# An antibody Fv against Cphy_2398

The target was the UPF0102 protein Cphy_2398 from Lachnoclostridium phytofermentans: MNKKVEGLTKETEAANYLSEQGYQILARNYRCRLGEIDIVARENGYLVFVEVKYRTNVEKGFPEEAITIQKQRRITNTAKYYLLVNRLPESTPCRFDVVVMLKEEIRLIKNAFDAYGS

The starting binder was an antibody Fv: VH: EVQLVQSGAEVKKPGSSVKVSCKASGGTFSQHYYSWVRQAPGQGLEWMGAILPLFGATNYAQKFQGRVTITADESTSTAYMELSSLRSEDTAVYYCARRKFGKTHFDYWGQGTLVTVSS VL: NFMLTQPHSVSESPGKTVTISCTRSSGSIGSDFVQWYQQRPGSAPTTVIYEYNKRFSGVPDRFSGSIDSSSNSASLTISGLKTEDEADYYCQSVDDSSNEYIFGGGTKLTVL

The predicted pose of the binder on its target:
């Protein structure tokens, strides 16, 4: 199977799962020069920036590994830019979630990390 | 440890301007929002505006639009608030306060700067 | 902008419980988070409660926050009142339509 097609399928699975959990999907595959965000959603009064981690069944360790500081910085800066260009109030409550997918198992981690620089 | 250290007290005449500084230490300056909040003697807290140094983006309370200018200098980790056309009603303690991205509360406050406007 | 109205002062004896109200003039109290700050005489404010009911780091669990949609208000509750709790208390929210930070008028708590 084409890895690009498989990745798109997994992001679609993550988006569907989040919808089932009460998330309203606002954007997918948001990119700018600062970085990228897999899914932007709204849930429980928050604007939520979601990173989707997918592991094949024979990779190193379980995908519970922390998001690197460098990745956290890129996601954070991209989220700030998203608010700016979409003219959302800078006071918009936000959080960062992770969806971890291993084979057919999906794990949602709310508040997986704080905004970089916290 | 994050600290916000403000410049010293000032005495100003009506019609002049004041510029108060707020130096942040122990944190990632450009990643946080820095607000200015004032408190007149015996009165409550009043928000004036904020800056995100990363983009230089500012947000001013309508009451102060046109009189307040908030800036940031990343090289010195310092935010500034300048208030022009001073009146006696502007006599207050001016606080800087930090806010994390995605939160609506201030987590650290400067010690305050007394600005007295008298003729 | 909406207004946040607090009682001017409240008082209570050590060991007792006090509740300070914060009433929102327009729009729902549940639309925008409410924070609470403590300001002792001569000092800068410090955060006690954020996001309605979450305690800031180092704040004792005898401080709690709540909201009541029927009265369109938030409340700060301090149980086991101590003389060191004597301070001014401010609620704060954000008016989403103007992107302005709104403070209540403040409440002076006296511990008798």
């Amino acid at each position: 199977m084409n890895k690009k097609v498989e990745g798109l399928t997994k992001e679609t699975e993550a988006a569907n799962y989040l919808s089932e959990q009460g998330y309203q999907i606002l954007a997918r595959n948001y990119r700018c020069r600062l970085g990228e965000i897999d899914i932007v959603a709204r849930e429980n009064g928050y604007l939520v920036f979601v990173e989707v981690k997918y592991r094949t069944n024979v990779e190193k360790g379980f995908p519970e590994e922390a998001i690197t500081i460098q990745k956290q910085r890129r996601i954070t800066n991209t989220a700030k830019y998203y608010l700016l260009v979409n003219r959302l109030p800078e006071s918009t409550p936000c959080r960062f979630d992770v969806v971890v997918m291993l084979k057919e198992e999906i794990r949602l981690i709310k508040n997986a990390f704080d905004a970089y620089g916290s | 440890e994050v600290q916000l250290v403000q410049s010293g007290a000032e005495v100003k005449k009506p019609g002049s301007s004041v510029k108060v500084s707020c130096k942040a230490s122990g944190g990632t300056f450009s990643q946080h929002y820095y607000s200015w909040v004032r408190q007149a003697p015996g009165q409550g807290l009043e928000w004036m505006g904020a800056i995100l140094p990363l983009f230089g983006a500012t947000n001013y309370a309508q009451k102060f639009q046109g009189r307040v200018t908030i800036t940031a200098d990343e090289s010195t980790s310092t935010a500034y608030m300048e208030l022009s056309s001073l009146r006696s009603e502007d006599t207050a303690v001016y606080y800087c306060a930090r806010r994390k991205f995605g939160k609506t509360h201030f987590d650290y406050w400067g010690q305050g700067t007394l600005v007295t406007v008298s003729s | 902008n909406f207004m946040l109205t607090q009682p001017h002062s409240v008082s209570e004896s050590p060991g007792k419980t006090v509740t300070i109200s914060c009433t929102r003039s327009s729009g729902s109290i549940g639309s925008d988070f409410v924070q609470w700050y403590q300001q002792r005489p001569g000092s800068a404010p410090t955060t006690v409660i954020y996001e309605y009911n979450k305690r800031f780091s180092g704040v004792p669990d005898r401080f709690s926050g709540s909201i009541d949609s029927s009265s369109n208000s938030a409340s700060l509750t301090i149980s086991g009142l101590k003389t060191e709790d004597e301070a001014d208390y401010y609620c704060q929210s954000v008016d989403d339509s103007s992107n302005e930070y709104i403070f209540g008028g403040g409440t002076k708590l006296t511990v008798l």

Binder residues are marked HC (heavy chain) or LC (light chain), and unmarked residues are the target's. Numbering is sequential along each chain. Binding was never measured, so every structure and outcome here is a computed prediction.

The site comprised a helix spanning T76 to L84, adjacent strands, the loop from P89 to P93, and the C-terminal tail. Initially, HC F101 sat in a largely hydrophobic pocket between helix and strands, while HC F55 lay against L34, K80, Y81 and L84. Each design was made from, and compared with, the best so far, called the parent sequence.

## CDR-H3 and the target's E90 loop

The first design combined HC R99K and HC T104V, which, per the model, probably enhanced recognition of the target greatly. Lysine kept arginine's hydrogen bond to the E90 backbone but lost its salt bridge. Valine rested on P93, whereas threonine had met S91, and LC K54 gained a hydrogen bond to Y46. A nonpolar side chain may have suited the proline ring, though neither replacement was tested alone. This became the parent sequence.

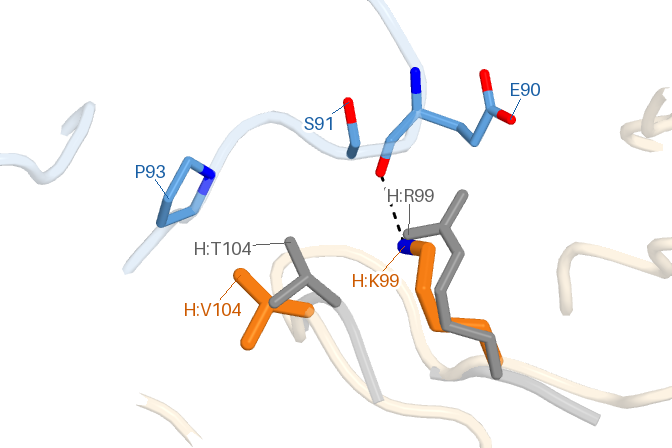
HC R99K and HC T104V near E90, S91 and P93, with old side chains gray, new ones orange and target residues blue. Each close-up shows one of several predicted models, with close polar atoms joined by dashes; the description keeps to bonds found in a majority of the models.

With HC K99R and LC D32N, affinity in silico declined sharply relative to the parent sequence. The restored arginine bonded to the E90 backbone without recovering its salt bridge, and HC F101 lost contact with F49. Neither residue at LC 32 touched the target steadily. Looser pocket packing may have contributed, and the pair was dropped.

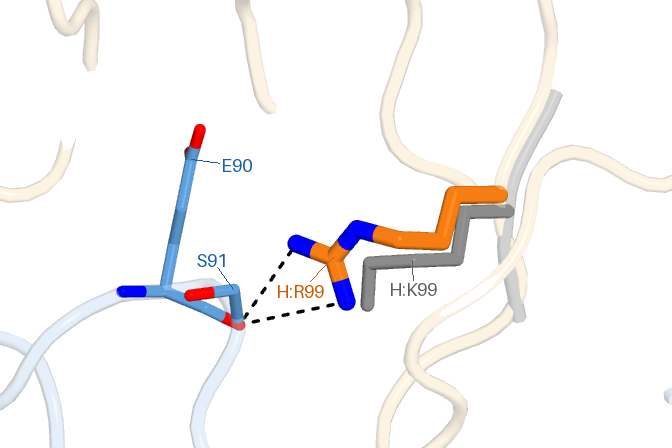
HC K99R beside E90 and S91.

Checked in silico, HC T28I, HC K99R, LC D96S and LC Y101F together looked like a downgrade. Isoleucine added contact with Y116 and a backbone hydrogen bond to G117, and arginine formed the E90 salt bridge. However, the hydrogen bonds from HC H32 to G117 and HC N59 to E90 disappeared, perhaps offsetting those gains.

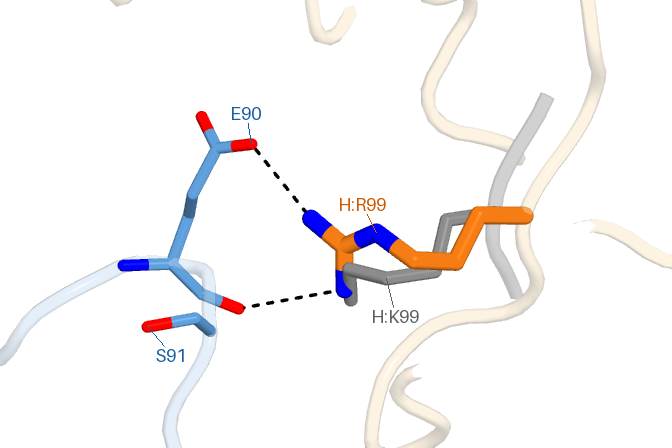
HC K99R with target residues E90 and S91.

Per the model, HC K99R with LC D96S probably impaired recognition severely. Arginine kept the E90 backbone bond but leaned on S91, serine only grazed P89, and HC L52 left K80. These modest shifts did not explain so large a decline.

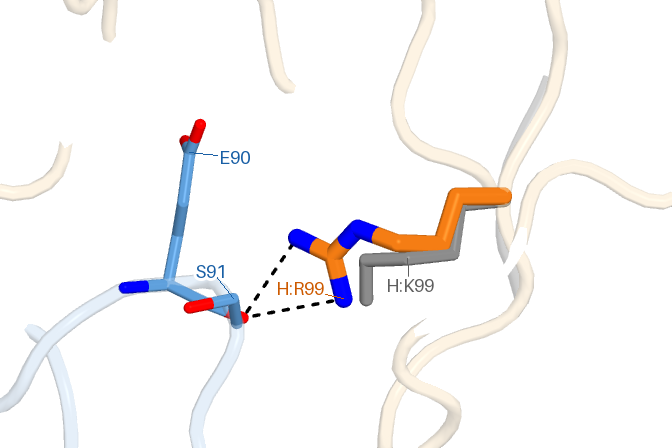
E90 and S91 next to HC K99R.

## The CDR-H3 tip and the light-chain loops

The design with HC G102M and LC Y101H fell far below the parent sequence in computed affinity. Glycine had made a backbone hydrogen bond with C94, and tyrosine had rested on S91. The model could no longer place the binder reliably. A side chain at HC 102 may have obstructed the close approach to the strand, although the histidine could also have mattered.

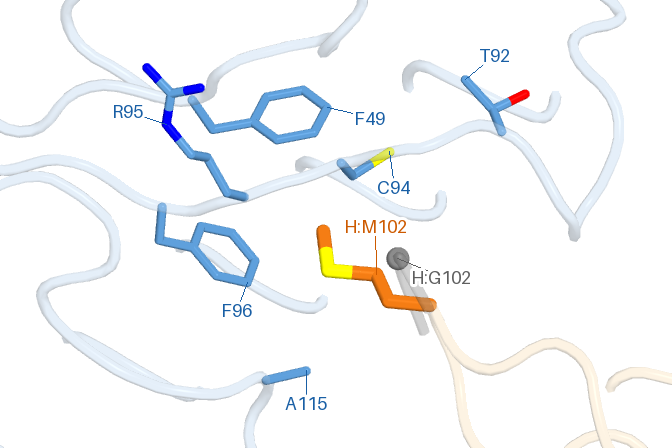
HC G102M amid F49, T92, C94, R95, F96 and A115.

HC K99R with LC Y101F looked like a large downgrade in silico. Phenylalanine preserved the S91 contact without tyrosine's hydroxyl, and arginine made the E90 salt bridge. HC N59 lost its hydrogen bond to E90 while LC N99 gained one to that residue's backbone, leaving no clear cause for the decline.

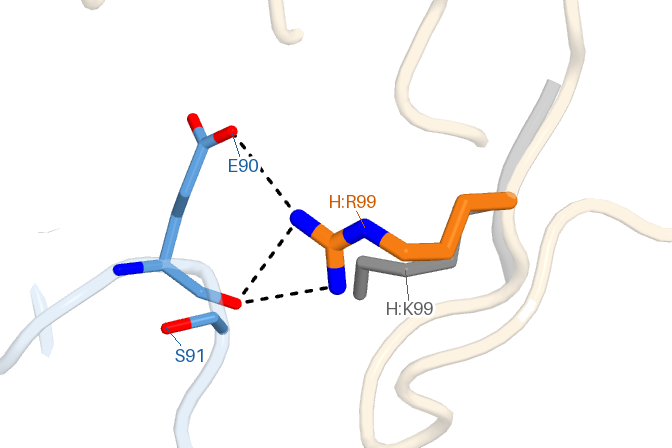
HC K99R alongside E90 and S91.

According to the model, HC F101Y, HC G102K, LC K54F and LC N99I probably impaired recognition severely. The original residues had respectively filled the pocket, bonded to C94, bonded to Y46 and touched P89. No dependable pose emerged. Burying a hydroxyl or crowding the strand with lysine could each have been costly, but their effects could not be separated.

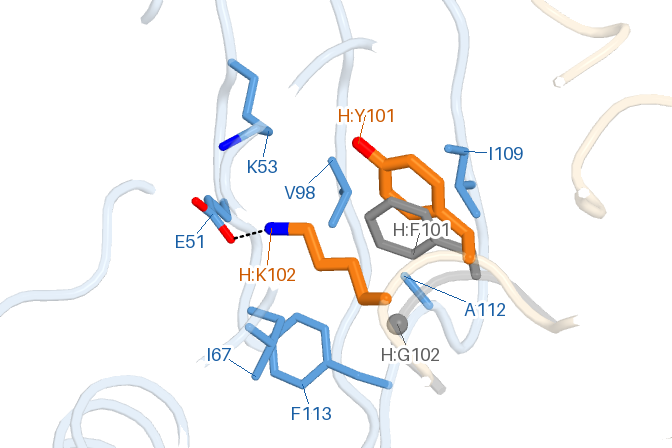
HC F101Y and HC G102K near E51, K53, I67, V98, I109, A112 and F113, with the old binder laid onto the new pose.

In silico, the affinity of the HC K100D and LC K54F design was on par with the parent sequence. Aspartate stayed against S118 and added a hydrogen bond to it, while phenylalanine gave up the bond to Y46. Gain and loss may have cancelled, or both positions may have mattered little. Neither replacement was carried forward.

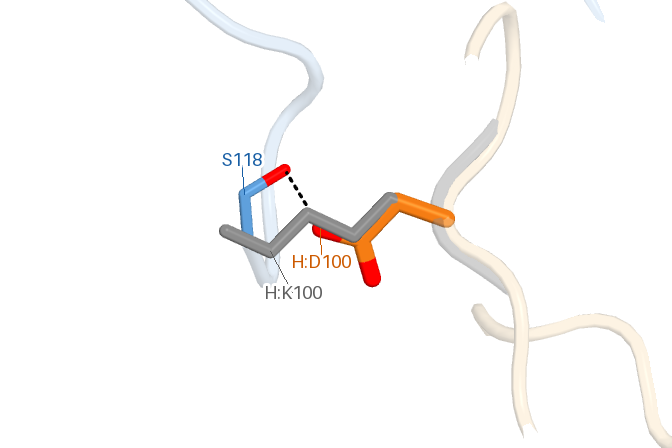
HC K100D beside S118.

HC L52F, HC K103S, LC F33L and LC Y101W together looked like a major downgrade in silico. Previously, HC L52 had touched K80, LC F33 had covered Y46 and P93, and LC Y101 had met S91, with HC K103 at the margin. The new placement was too uncertain to interpret, though altering several side-chain shapes at once may have spoiled the fit.

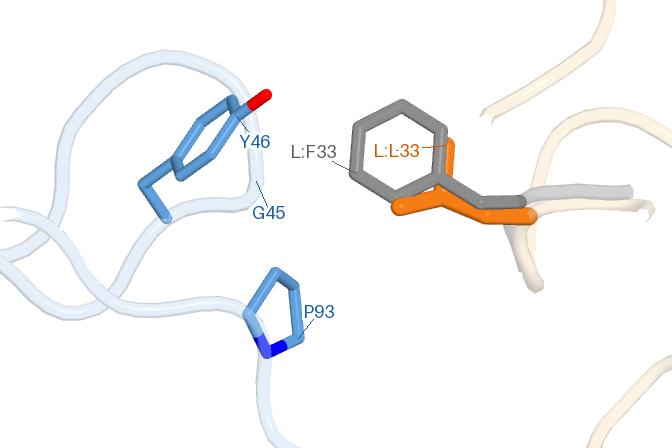
LC F33L near G45, Y46 and P93.

## CDR-H1, the helix and the target's tail

Per the model, HC T28I, HC K99R, LC V94A and LC Y101F probably enhanced recognition. Isoleucine reached Y116 and bonded through its backbone to G117, where threonine had only touched G117. Arginine engaged E90 through packing, a salt bridge and a hydrogen bond to the backbone. Alanine drew back from S91, while phenylalanine stayed against it.

The third design had shared three of these replacements, but carried LC D96S instead of LC V94A. The smaller alanine may therefore have made room for arginine at the loop, although retaining LC D96 could also have helped. This became the parent sequence.

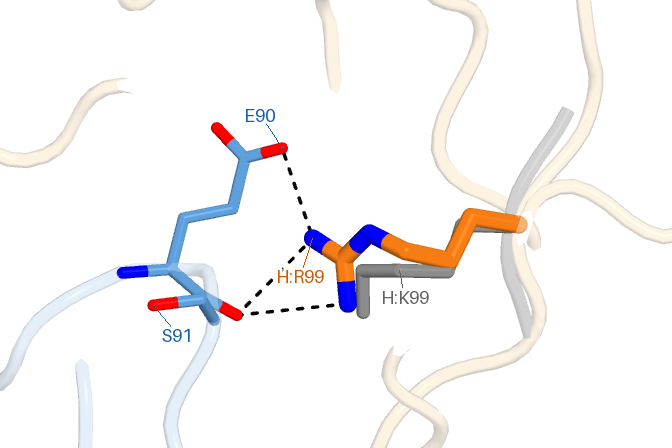
HC K99R shown with E90 and S91.

With HC I28T, HC Q31Y, HC Y33F and LC F101W, computed affinity declined steeply. Glutamine had hydrogen-bonded to N77 and K80, isoleucine had held the tail, and the two aromatic residues had met E90 and S91. The model found no convincing arrangement. One possible cause was that a rigid tyrosine could not reproduce the flexible amide's bonds to the helix.

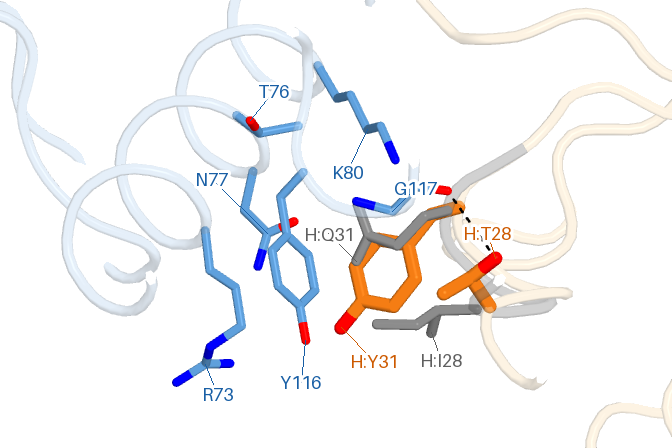
HC Q31Y and HC I28T near R73, T76, N77, K80, Y116 and G117.

Checked in silico, HC I28Q, HC Q31V, HC L52Q and HC G102L looked like a severe downgrade. The parent sequence's contacts with the tail, helix and C94 gave way to an unreliable pose. Valine lacked glutamine's hydrogen-bonding amide and leucine added bulk where glycine had met the strand, so either could have contributed.

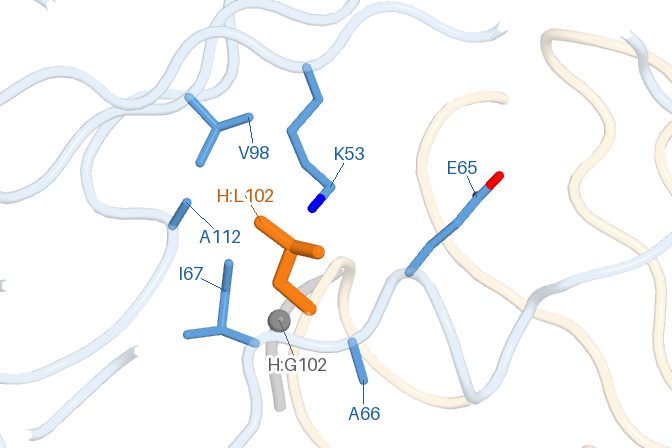
HC G102L near K53, E65, A66, I67, V98 and A112, with the old binder laid onto the new pose.

HC I28T, HC Q31E, LC E100D and LC F101W probably impaired recognition, per the model. Glutamate formed salt bridges with R73 and K80 but lost the N77 hydrogen bond, and threonine exchanged Y116 packing for bonds to S118. Tryptophan still met S91, and LC 100 made no steady contact. Complementary charges apparently did not make up for the losses.

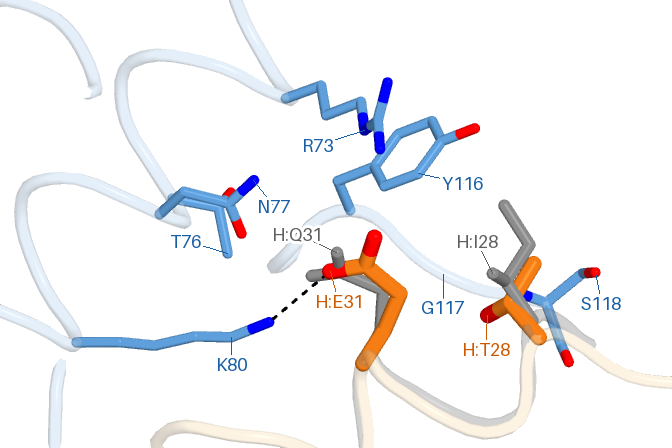
HC Q31E and HC I28T among R73, T76, N77, K80, Y116, G117 and S118.

In silico, the HC I28S and LC D96S design declined in affinity relative to the parent sequence. HC S28 still touched G117 but lost the backbone bond and the Y116 contact, whereas LC S96 remained on P89. This suggested that the tail preferred a larger, nonpolar partner, although HC V104 also slipped off P93.

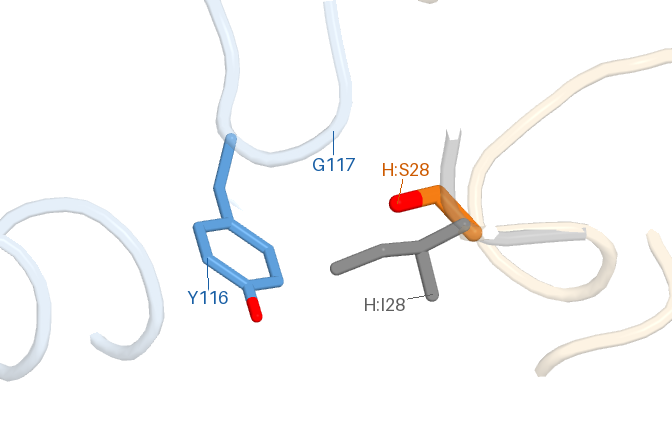
HC I28S beside Y116 and G117.

## The pocket and its surroundings

HC F101W with LC A94T looked like a large downgrade in silico. Tryptophan retained A79, K80, L83, C94 and F96 but lost phenylalanine's contacts with F49 and A115. Nearby, HC Q31 released N77 and HC F55 left Y81, as though the larger ring had unseated the heavy chain. Threonine also restored bulk against S91 and may have shared responsibility.

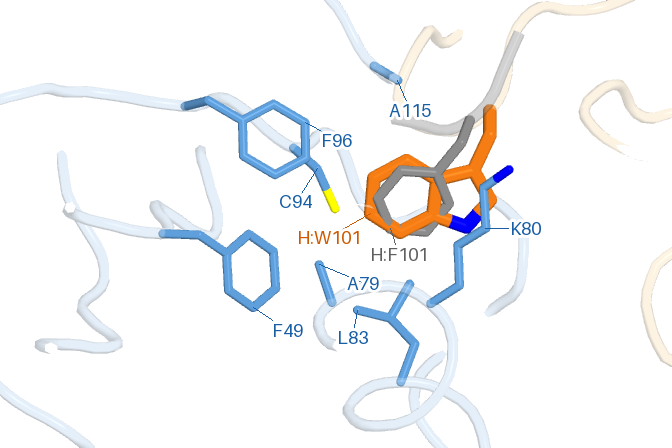
HC F101W among F49, A79, K80, L83, C94, F96 and A115.

Per the model, HC R99H with LC F101H probably impaired recognition greatly. HC H99 kept the E90 backbone bond without the salt bridge, and LC H101 only brushed the loop where phenylalanine had packed. Lysine had fared well without that bridge, so histidine's shorter reach or the thinner light-chain packing may have mattered more.

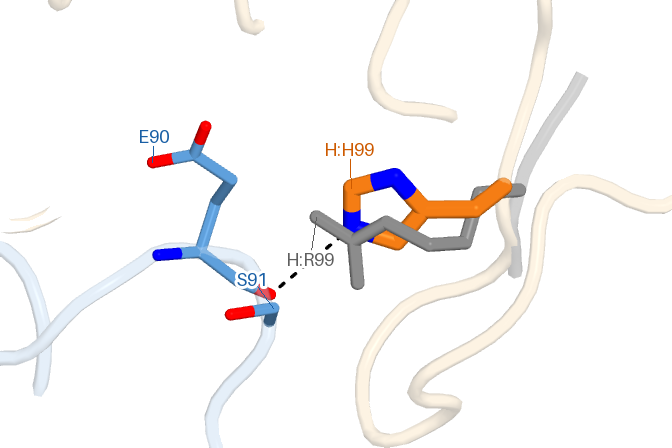
HC R99H beside E90 and S91.

With HC Q31L and LC N99F, predicted affinity dropped far below that of the parent sequence. Glutamine had bonded to N77 and K80, and asparagine to the E90 backbone. The new complex could not be modelled with confidence, plausibly because both amides had become side chains unable to form hydrogen bonds.

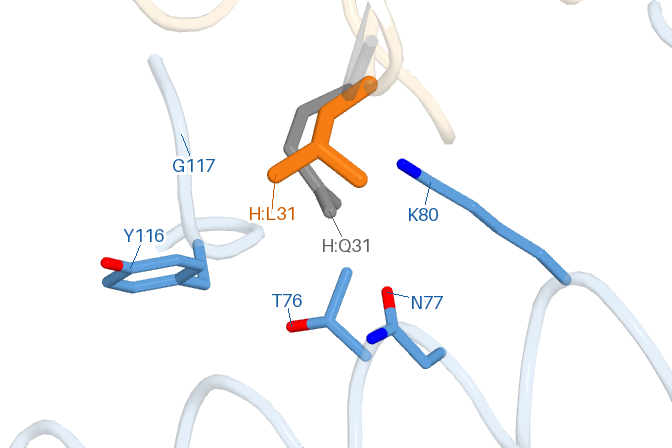
HC Q31L near T76, N77, K80, Y116 and G117.

Checked in silico, HC V104S with LC D96S looked like a slight upgrade. HC S104 lay against S91 instead of P93, LC S96 kept the P89 contact, and LC F101 gained contact with E90. Hydrogen bonds from HC N59 to E90 and LC K54 to Y46 were lost, so the contacts did not clearly explain the small gain. This became the parent sequence.

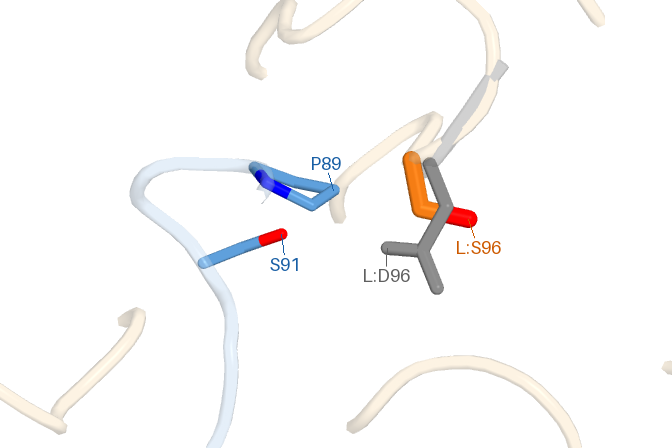
LC D96S beside P89 and S91.

HC I28T with HC Q31F probably impaired recognition severely, according to the model. The old pair had linked the tail to N77 and K80, and the new pair yielded no trustworthy pose. Phenylalanine's inability to replace glutamine's side-chain hydrogen bonds was a likely contributor, and the parent sequence stood.

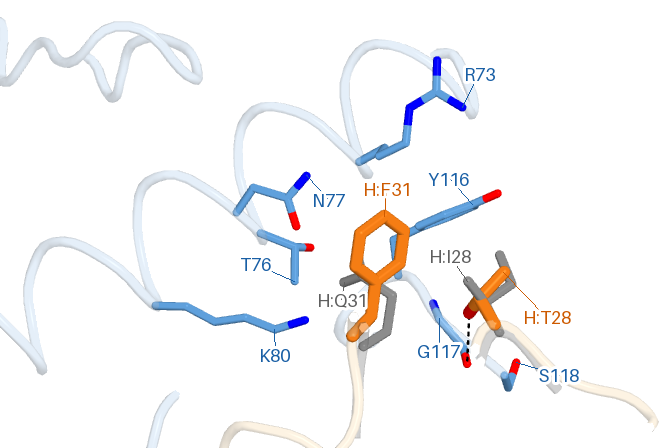
HC Q31F and HC I28T near R73, T76, N77, K80, Y116, G117 and S118.

## The whole interface

The best design, predicted to be far better than the start, carried HC T28I, HC T104S, LC V94A, LC D96S and LC Y101F: VH: EVQLVQSGAEVKKPGSSVKVSCKASGGIFSQHYYSWVRQAPGQGLEWMGAILPLFGATNYAQKFQGRVTITADESTSTAYMELSSLRSEDTAVYYCARRKFGKSHFDYWGQGTLVTVSS VL: NFMLTQPHSVSESPGKTVTISCTRSSGSIGSDFVQWYQQRPGSAPTTVIYEYNKRFSGVPDRFSGSIDSSSNSASLTISGLKTEDEADYYCQSADSSSNEFIFGGGTKLTVL

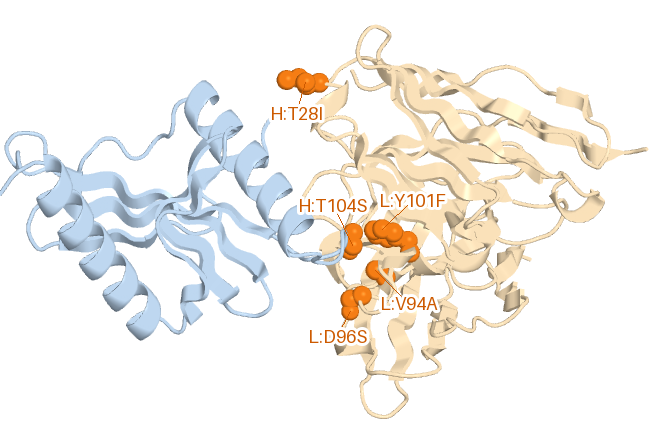
The final complex, with the target pale blue, the binder pale orange and side chains differing from the start as orange spheres.

The predictions favored phenylalanine at HC 101 in the pocket, glycine at HC 102 against C94, and glutamine at HC 31 bonding to N77 and K80. Isoleucine at HC 28 appeared to suit the tail. HC F55 supplied aromatic packing on the helix but was never varied.

At the E90 loop, the predictions favored a long, positively charged residue at HC 99: lysine alongside LC V94, or arginine alongside the smaller LC A94. The better designs also had a small residue at HC 104, asparagine at LC 99, and phenylalanine or tyrosine at LC 101.

The model disfavored larger rings at HC 101, bulky side chains at HC 102, hydrophobic or aromatic residues at HC 31, and histidine or tryptophan at LC 101. Because replacements always came in groups, these preferences remained inferences from recurring patterns.